Side-chain changes in a minibinder against a Ceratobasidium theobromae protein

The target is a putative effector from Ceratobasidium theobromae, possibly one domain of it: MQLINFLAFVGTSFLALGGVQAAENFRATCKDIKLKSNTVLQASCQKADGKYSSSSLDLNKCIVNNNWKLQCQANGNFGNSCRNCSYQDFGALYCYCDPGSNFASINLDTCIGNNNGQLFCFL

The starting binder is an 87-residue helical miniprotein: DEKRRRLDKLFLRAMDLIGKIQRKYDGQLTNKDKDSLLDFLEFVINNKEGDIEGLRKKLEVAKSIVSDPEDRRELEEVVEEFKEIVQ

Here is the predicted structure of the unmutated complex.
């Protein structure tokens, strides 16, 4: 008697459980990903309604350079010591960083998420 | 597709490995050594033809740069996994 109504509510709640787009692994829901101005990630990211919107994120808000190890950290300002940065379509950001202009890289999916079409730092 | 997904994971691991090696051997690597490590990495990520023999030659140069057997083994594993994915 209540079982059918409960399943209908669970089904609706089940869809609502998946409605939040705030997750790391932004590559799962974003496309046309590119890096601009050394530190600015741009992408077209999927909203909760399934449509895409353009988003930009200054990665200085998300990434620190710790002796040629790029790591997720709020306001890490990696761009102060890293240059010639590039995004690779398998999900890597790499740069040449002080001291010594050495190679440094990070898997961006570990720090960057999509919240309803907006790139954000997932720390 | 599954093959691309496996290659993406391998490429991320290869980039991380080269970064770890450069940090670990800081002060011991010439600029030529650093260029050779990056050359190996670039060959891995751009090897669309699946040239295993060319990749093996780059591997031997990269292995000659590092003294720790564990680092040599990790470099070998990148090449073996690449071979397994493309064959």

The site is rich in aromatic rings. The target's strands present Ala92, Tyr94, Tyr96 and Phe103, its loops add Trp68 and Phe90, and Arg27 and Lys69 supply positive charge. The binder meets this surface with its first two helices and the loop between them. All structures and binding effects here come from computed models of the interface, and none has been measured.

The first change is Glu42Ala, at a second-helix glutamate with no lasting contact with the target. The predicted grip tightens, and this becomes the working design. The alanine makes no lasting contact either, so the interface does not explain the gain, though alanine may help stabilize the helix.

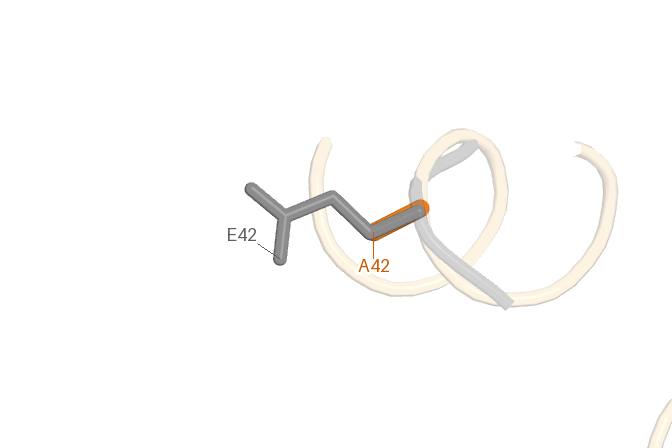
Glu42Ala, with the old side chain gray and the new one orange; target residues, blue in these close-ups, are too distant to appear here. Throughout, dashed lines are the polar contacts of just the one model drawn; the text goes by what most predictions agree on, which may be fewer bonds.

Phe11Asn replaces a first-helix ring that rests against target Phe90. Predicted binding strength is lower than for the working design. The asparagine still reaches Phe90, but the binder shifts, probably because a small polar amide is a poor partner for that ring.

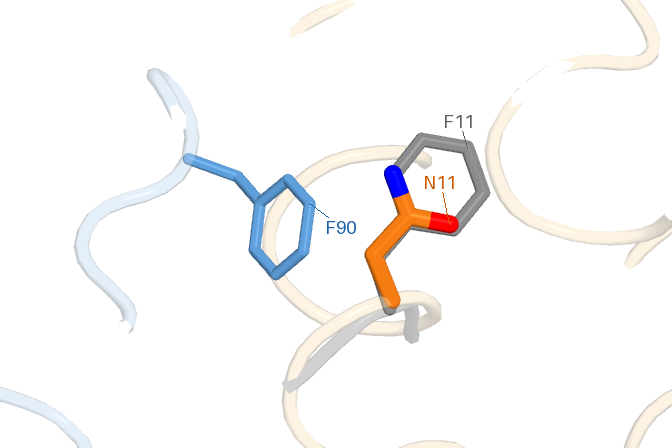
Phe11Asn beside target Phe90.

In Met15Phe/Lys20Glu/Asp26His, the original first-helix methionine touches target Phe90, Ala92, Tyr94, Phe103 and Ser105, the lysine has no regular partner, and the loop aspartate lies against target Trp68. Modelled binding improves, and all three changes join the working design. Phe15 keeps the methionine's contacts and adds target Gln88, Glu20 stays free, and His26 remains on Trp68. A ring plausibly fills this aromatic patch better, but its share of the gain cannot be separated from the others.

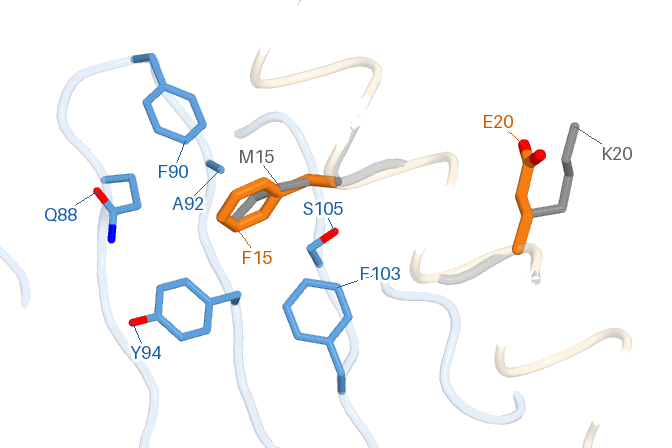
Met15Phe and Lys20Glu, with target Gln88, Phe90, Ala92, Tyr94, Phe103 and Ser105.

Leu12Glu alters a first-helix leucine that sits against target Phe90, Ala92 and Asn107. The computed grip loosens greatly. The glutamate finds no stable partner and the binder docks differently, which suggests that this largely nonpolar spot resists burying a charge.

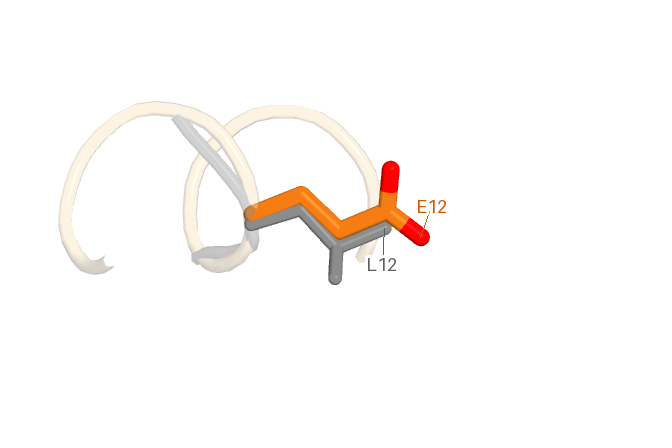
Leu12Glu, with the old binder laid onto the new pose and no target residue near enough to draw.

Phe15Leu exchanges the ring lying among target Phe90, Tyr94 and Phe103 for a smaller aliphatic group. Expected binding strength falls below that of the working design. Leucine keeps target Phe90, Phe103 and Ser105 but loses Gln88, Ala92 and Tyr94, so reach and shape seem to matter as well as hydrophobicity.

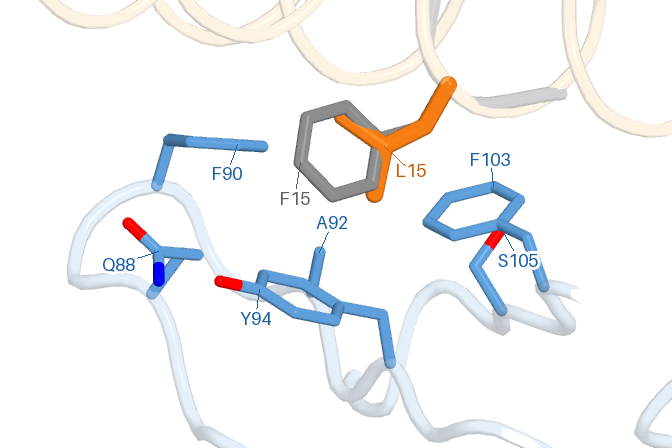
Phe15Leu among target Gln88, Phe90, Ala92, Tyr94, Phe103 and Ser105.

Phe15Ala/Arg23Asp/Lys34His changes the same ring and two polar residues. Arg23, on the first helix, lies along target Trp68 and Lys69 and hydrogen-bonds to the Trp68 backbone, while Lys34, on the second, hydrogen-bonds to target Asn102. Predicted binding deteriorates sharply. The binder cannot be placed reliably, so there are no new contacts to read; losing central packing and hydrogen bonds together is a possible cause.

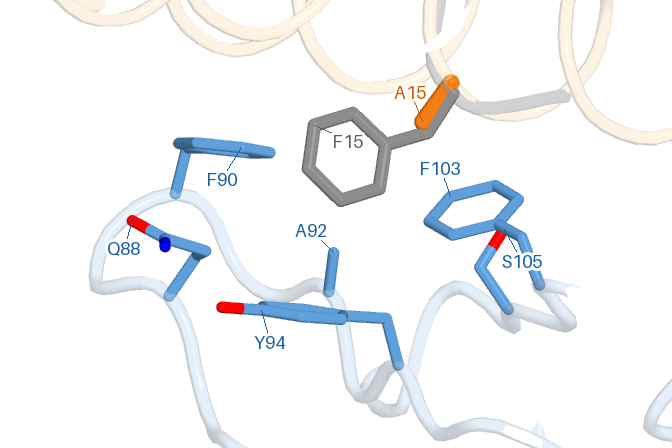
Phe15Ala laid onto the earlier pose, with target Gln88, Phe90, Ala92, Tyr94, Phe103 and Ser105.

Phe15Lys/Ile45Ala/Gly54Ala alters the central ring, a second-helix isoleucine touching target Phe90, and a third-helix glycine with no regular target contact. The modelled grip loosens. In a new arrangement, Lys15 touches only target Tyr94, Ala45 meets target Phe103, and Ala54 stays free. A charge in the aromatic patch and lost bulk beside Phe90 could both contribute.

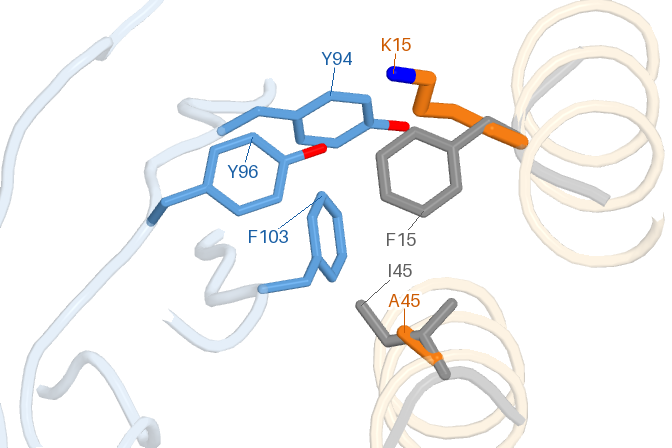
Phe15Lys and Ile45Ala with target Tyr94, Tyr96 and Phe103, the old binder laid onto the new pose.

Phe15His puts an imidazole where the phenyl ring spans the target's aromatic patch. Computed binding strength is far below that of the working design. The binder sits differently, with histidine touching just target Tyr94 and Phe103. Aromaticity alone is apparently insufficient when the ring is smaller and more polar.

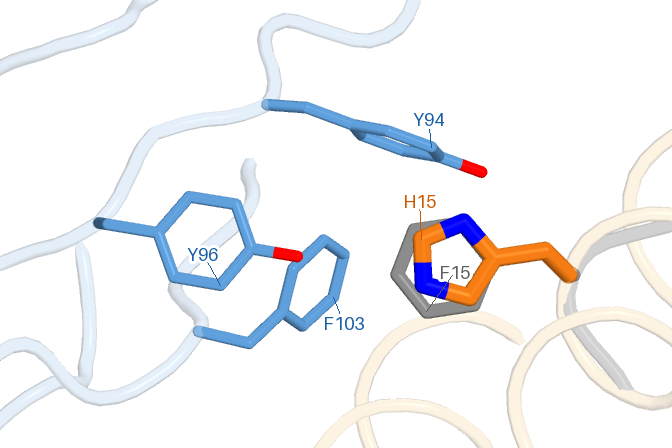
Phe15His with target Tyr94, Tyr96 and Phe103, the old binder laid onto the new pose.

Phe15Val/His26Pro/Ile45Val changes the central ring along with the residues resting on target Trp68 and Phe90. Modelled binding deteriorates badly. The binder shifts: Val15 only grazes Phe90, Pro26 leaves Trp68, Val45 moves to target Phe103, and binder Gln22 loses its hydrogen bond to the Phe103 backbone. The valines may be too short, and proline may reshape the loop.

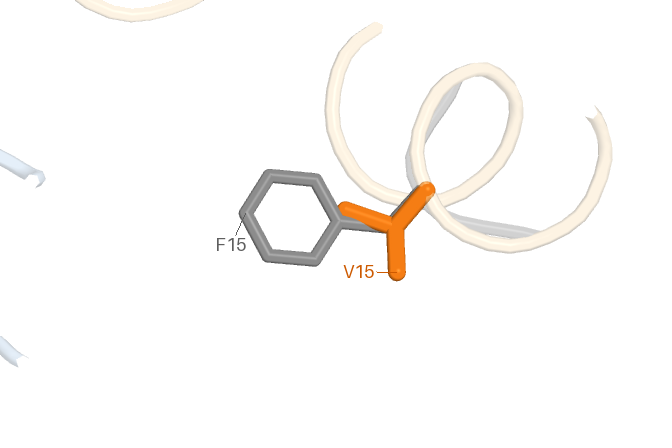
Phe15Val, with the old binder laid onto the new pose and no target residue within drawing range.

In Asp8Leu/Arg23Pro/His26Ala, the original first-helix aspartate forms a salt bridge with target Arg27 and touches Phe90, while the arginine and histidine both contact target Trp68. The predicted grip is much looser. No trustworthy arrangement of the complex emerges. Leucine cannot form the salt bridge and proline tends to disrupt helices, but no single change can be blamed.

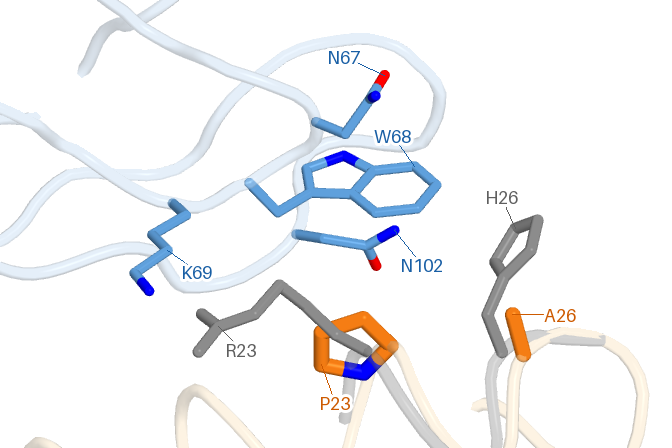
Arg23Pro and His26Ala laid onto the earlier pose, with target Asn67, Trp68, Lys69 and Asn102.

Gly19Ala/Leu38Tyr/Ile45Met involves a first-helix glycine that brushes target Phe103, a second-helix leucine against target Tyr96 and Phe103, and the isoleucine on Phe90. Expected binding strength is far lower than for the working design. Yet Ala19 now rests on Phe103, Tyr38 keeps both partners, and Met45 adds target Gln88. The contacts do not explain the loss, although crowding around Phe103 is conceivable.

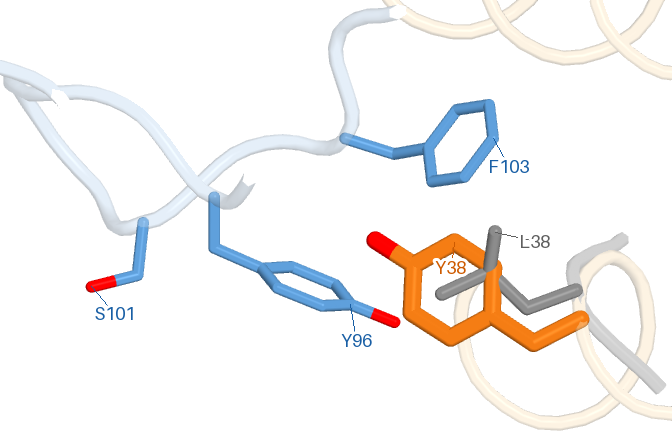
Leu38Tyr with target Tyr96, Ser101 and Phe103.

Asp16Tyr/Arg23Ile/Ile45Val replaces a first-helix aspartate skimming target Ser105, the arginine at target Trp68 and Lys69, and the isoleucine on Phe90. Computed binding deteriorates steeply. Tyr16 and Val45 keep the old contacts, and Ile23 retains its neighbours but loses the backbone hydrogen bond. That bond or the bulk at position 45 may outweigh two apparent benefits: the positive charge beside Lys69 is gone, and binder Glu20 now forms a salt bridge with that lysine.

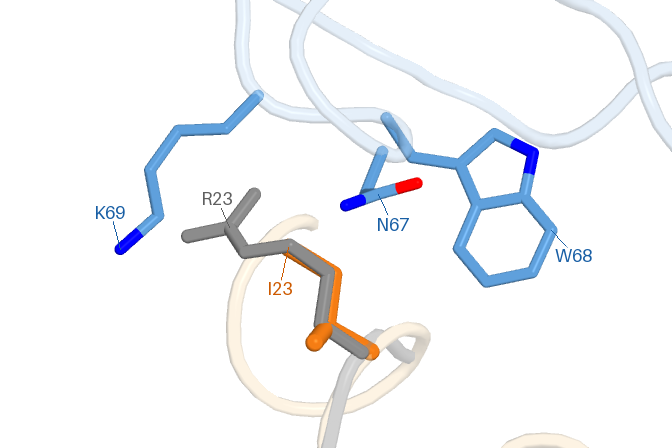
Arg23Ile with target Asn67, Trp68 and Lys69.

Arg4Val/Asp8Ile/His26Glu alters an unengaged first-helix arginine, the aspartate paired with target Arg27, and the histidine on target Trp68. The modelled grip loosens. Neither Val4 nor Ile8 holds the target, and the binder adopts another orientation in which Glu26 pairs with Arg27. The new acid may partly compensate for the one removed.

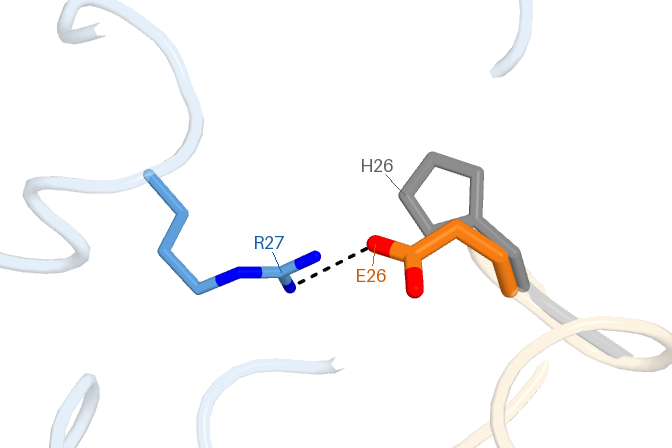
His26Glu with target Arg27, the old binder laid onto the new pose.

Asp8Tyr changes only the aspartate that meets target Arg27 and Phe90. Predicted binding strength drops far below that of the working design. The binder's placement becomes uncertain. Tyrosine lacks the charge to pair with Arg27 and may also be too bulky here.

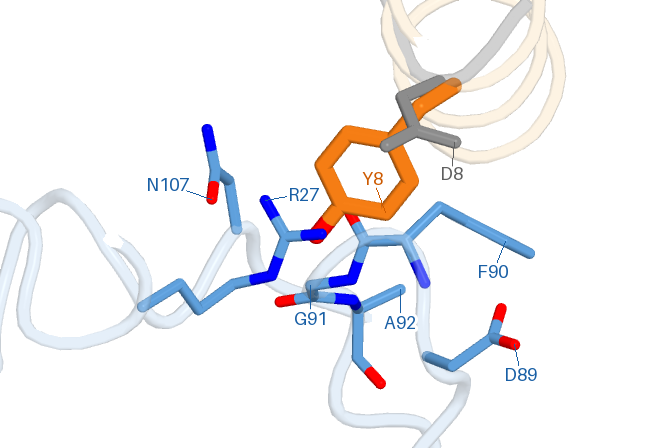
Asp8Tyr laid onto the earlier pose, with target Arg27, Asp89, Phe90, Gly91, Ala92 and Asn107.

Asp8Glu lengthens that same partner of target Arg27 by one methylene. Modelled binding remains comparable, and the working design keeps its aspartate. Glutamate preserves the salt bridge and the Phe90 contact, though binder Phe15 loses touch with target Gln88. Charge seems to matter more here than exact length.

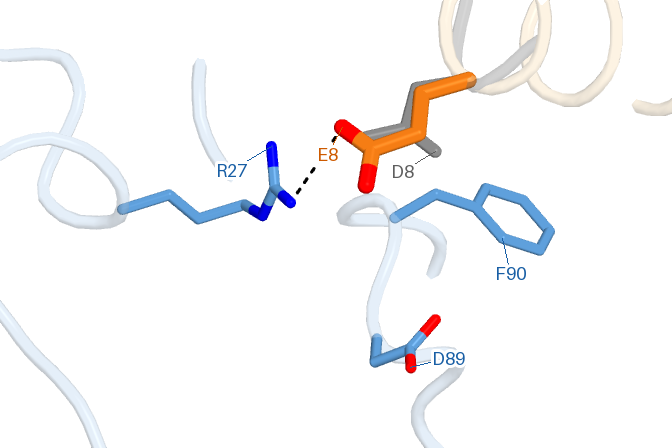
Asp8Glu with target Arg27, Asp89 and Phe90.

Ile45Ala, now on its own, trims the second-helix side chain resting on target Phe90. The computed grip loosens greatly. The binder settles differently, with alanine against target Phe103, suggesting that isoleucine's bulk helps hold the helix in position.

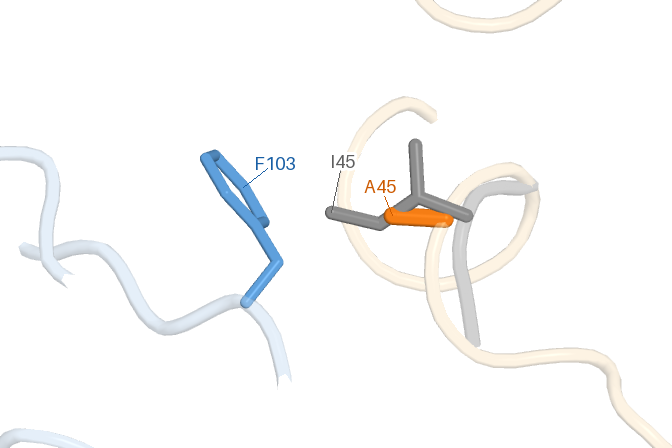
Ile45Ala with target Phe103, the old binder laid onto the new pose.

The best design therefore carries Met15Phe/Lys20Glu/Asp26His/Glu42Ala. It is predicted to bind far better than the starting binder, and its interface is modelled with confidence.

Its sequence is: DEKRRRLDKLFLRAFDLIGEIQRKYHGQLTNKDKDSLLDFLAFVINNKEGDIEGLRKKLEVAKSIVSDPEDRRELEEVVEEFKEIVQ

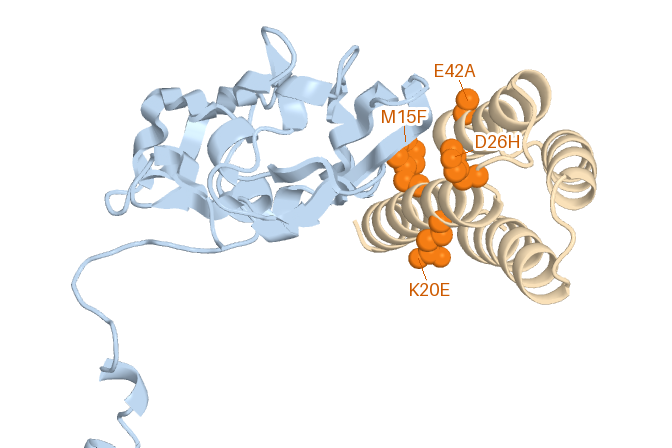
The final complex, with the target pale blue, the binder pale orange, and the side chains that differ from the start as orange spheres.

The predictions favor a binder that covers the target's aromatic patch with well-fitted nonpolar side chains. Phenylalanine at binder position 15 spans target Phe90, Tyr94 and Phe103, and does better than leucine or histidine. Binder Phe11, Leu12 and Ile45 surround Phe90, while Ile18, Leu38 and Leu41 cover Phe103. Position 8 calls for an acid, either aspartate or glutamate, to pair with target Arg27. The favored design also keeps hydrogen bonds from binder Gln22, Arg23 and Lys34, and has His26 against target Trp68, though none of these is tested alone; outside the contacts, alanine is preferred to glutamate at position 42. The predictions argue against polar or charged groups at 11, 12 and 15, smaller side chains at 15 and 45, and removing the acid at 8.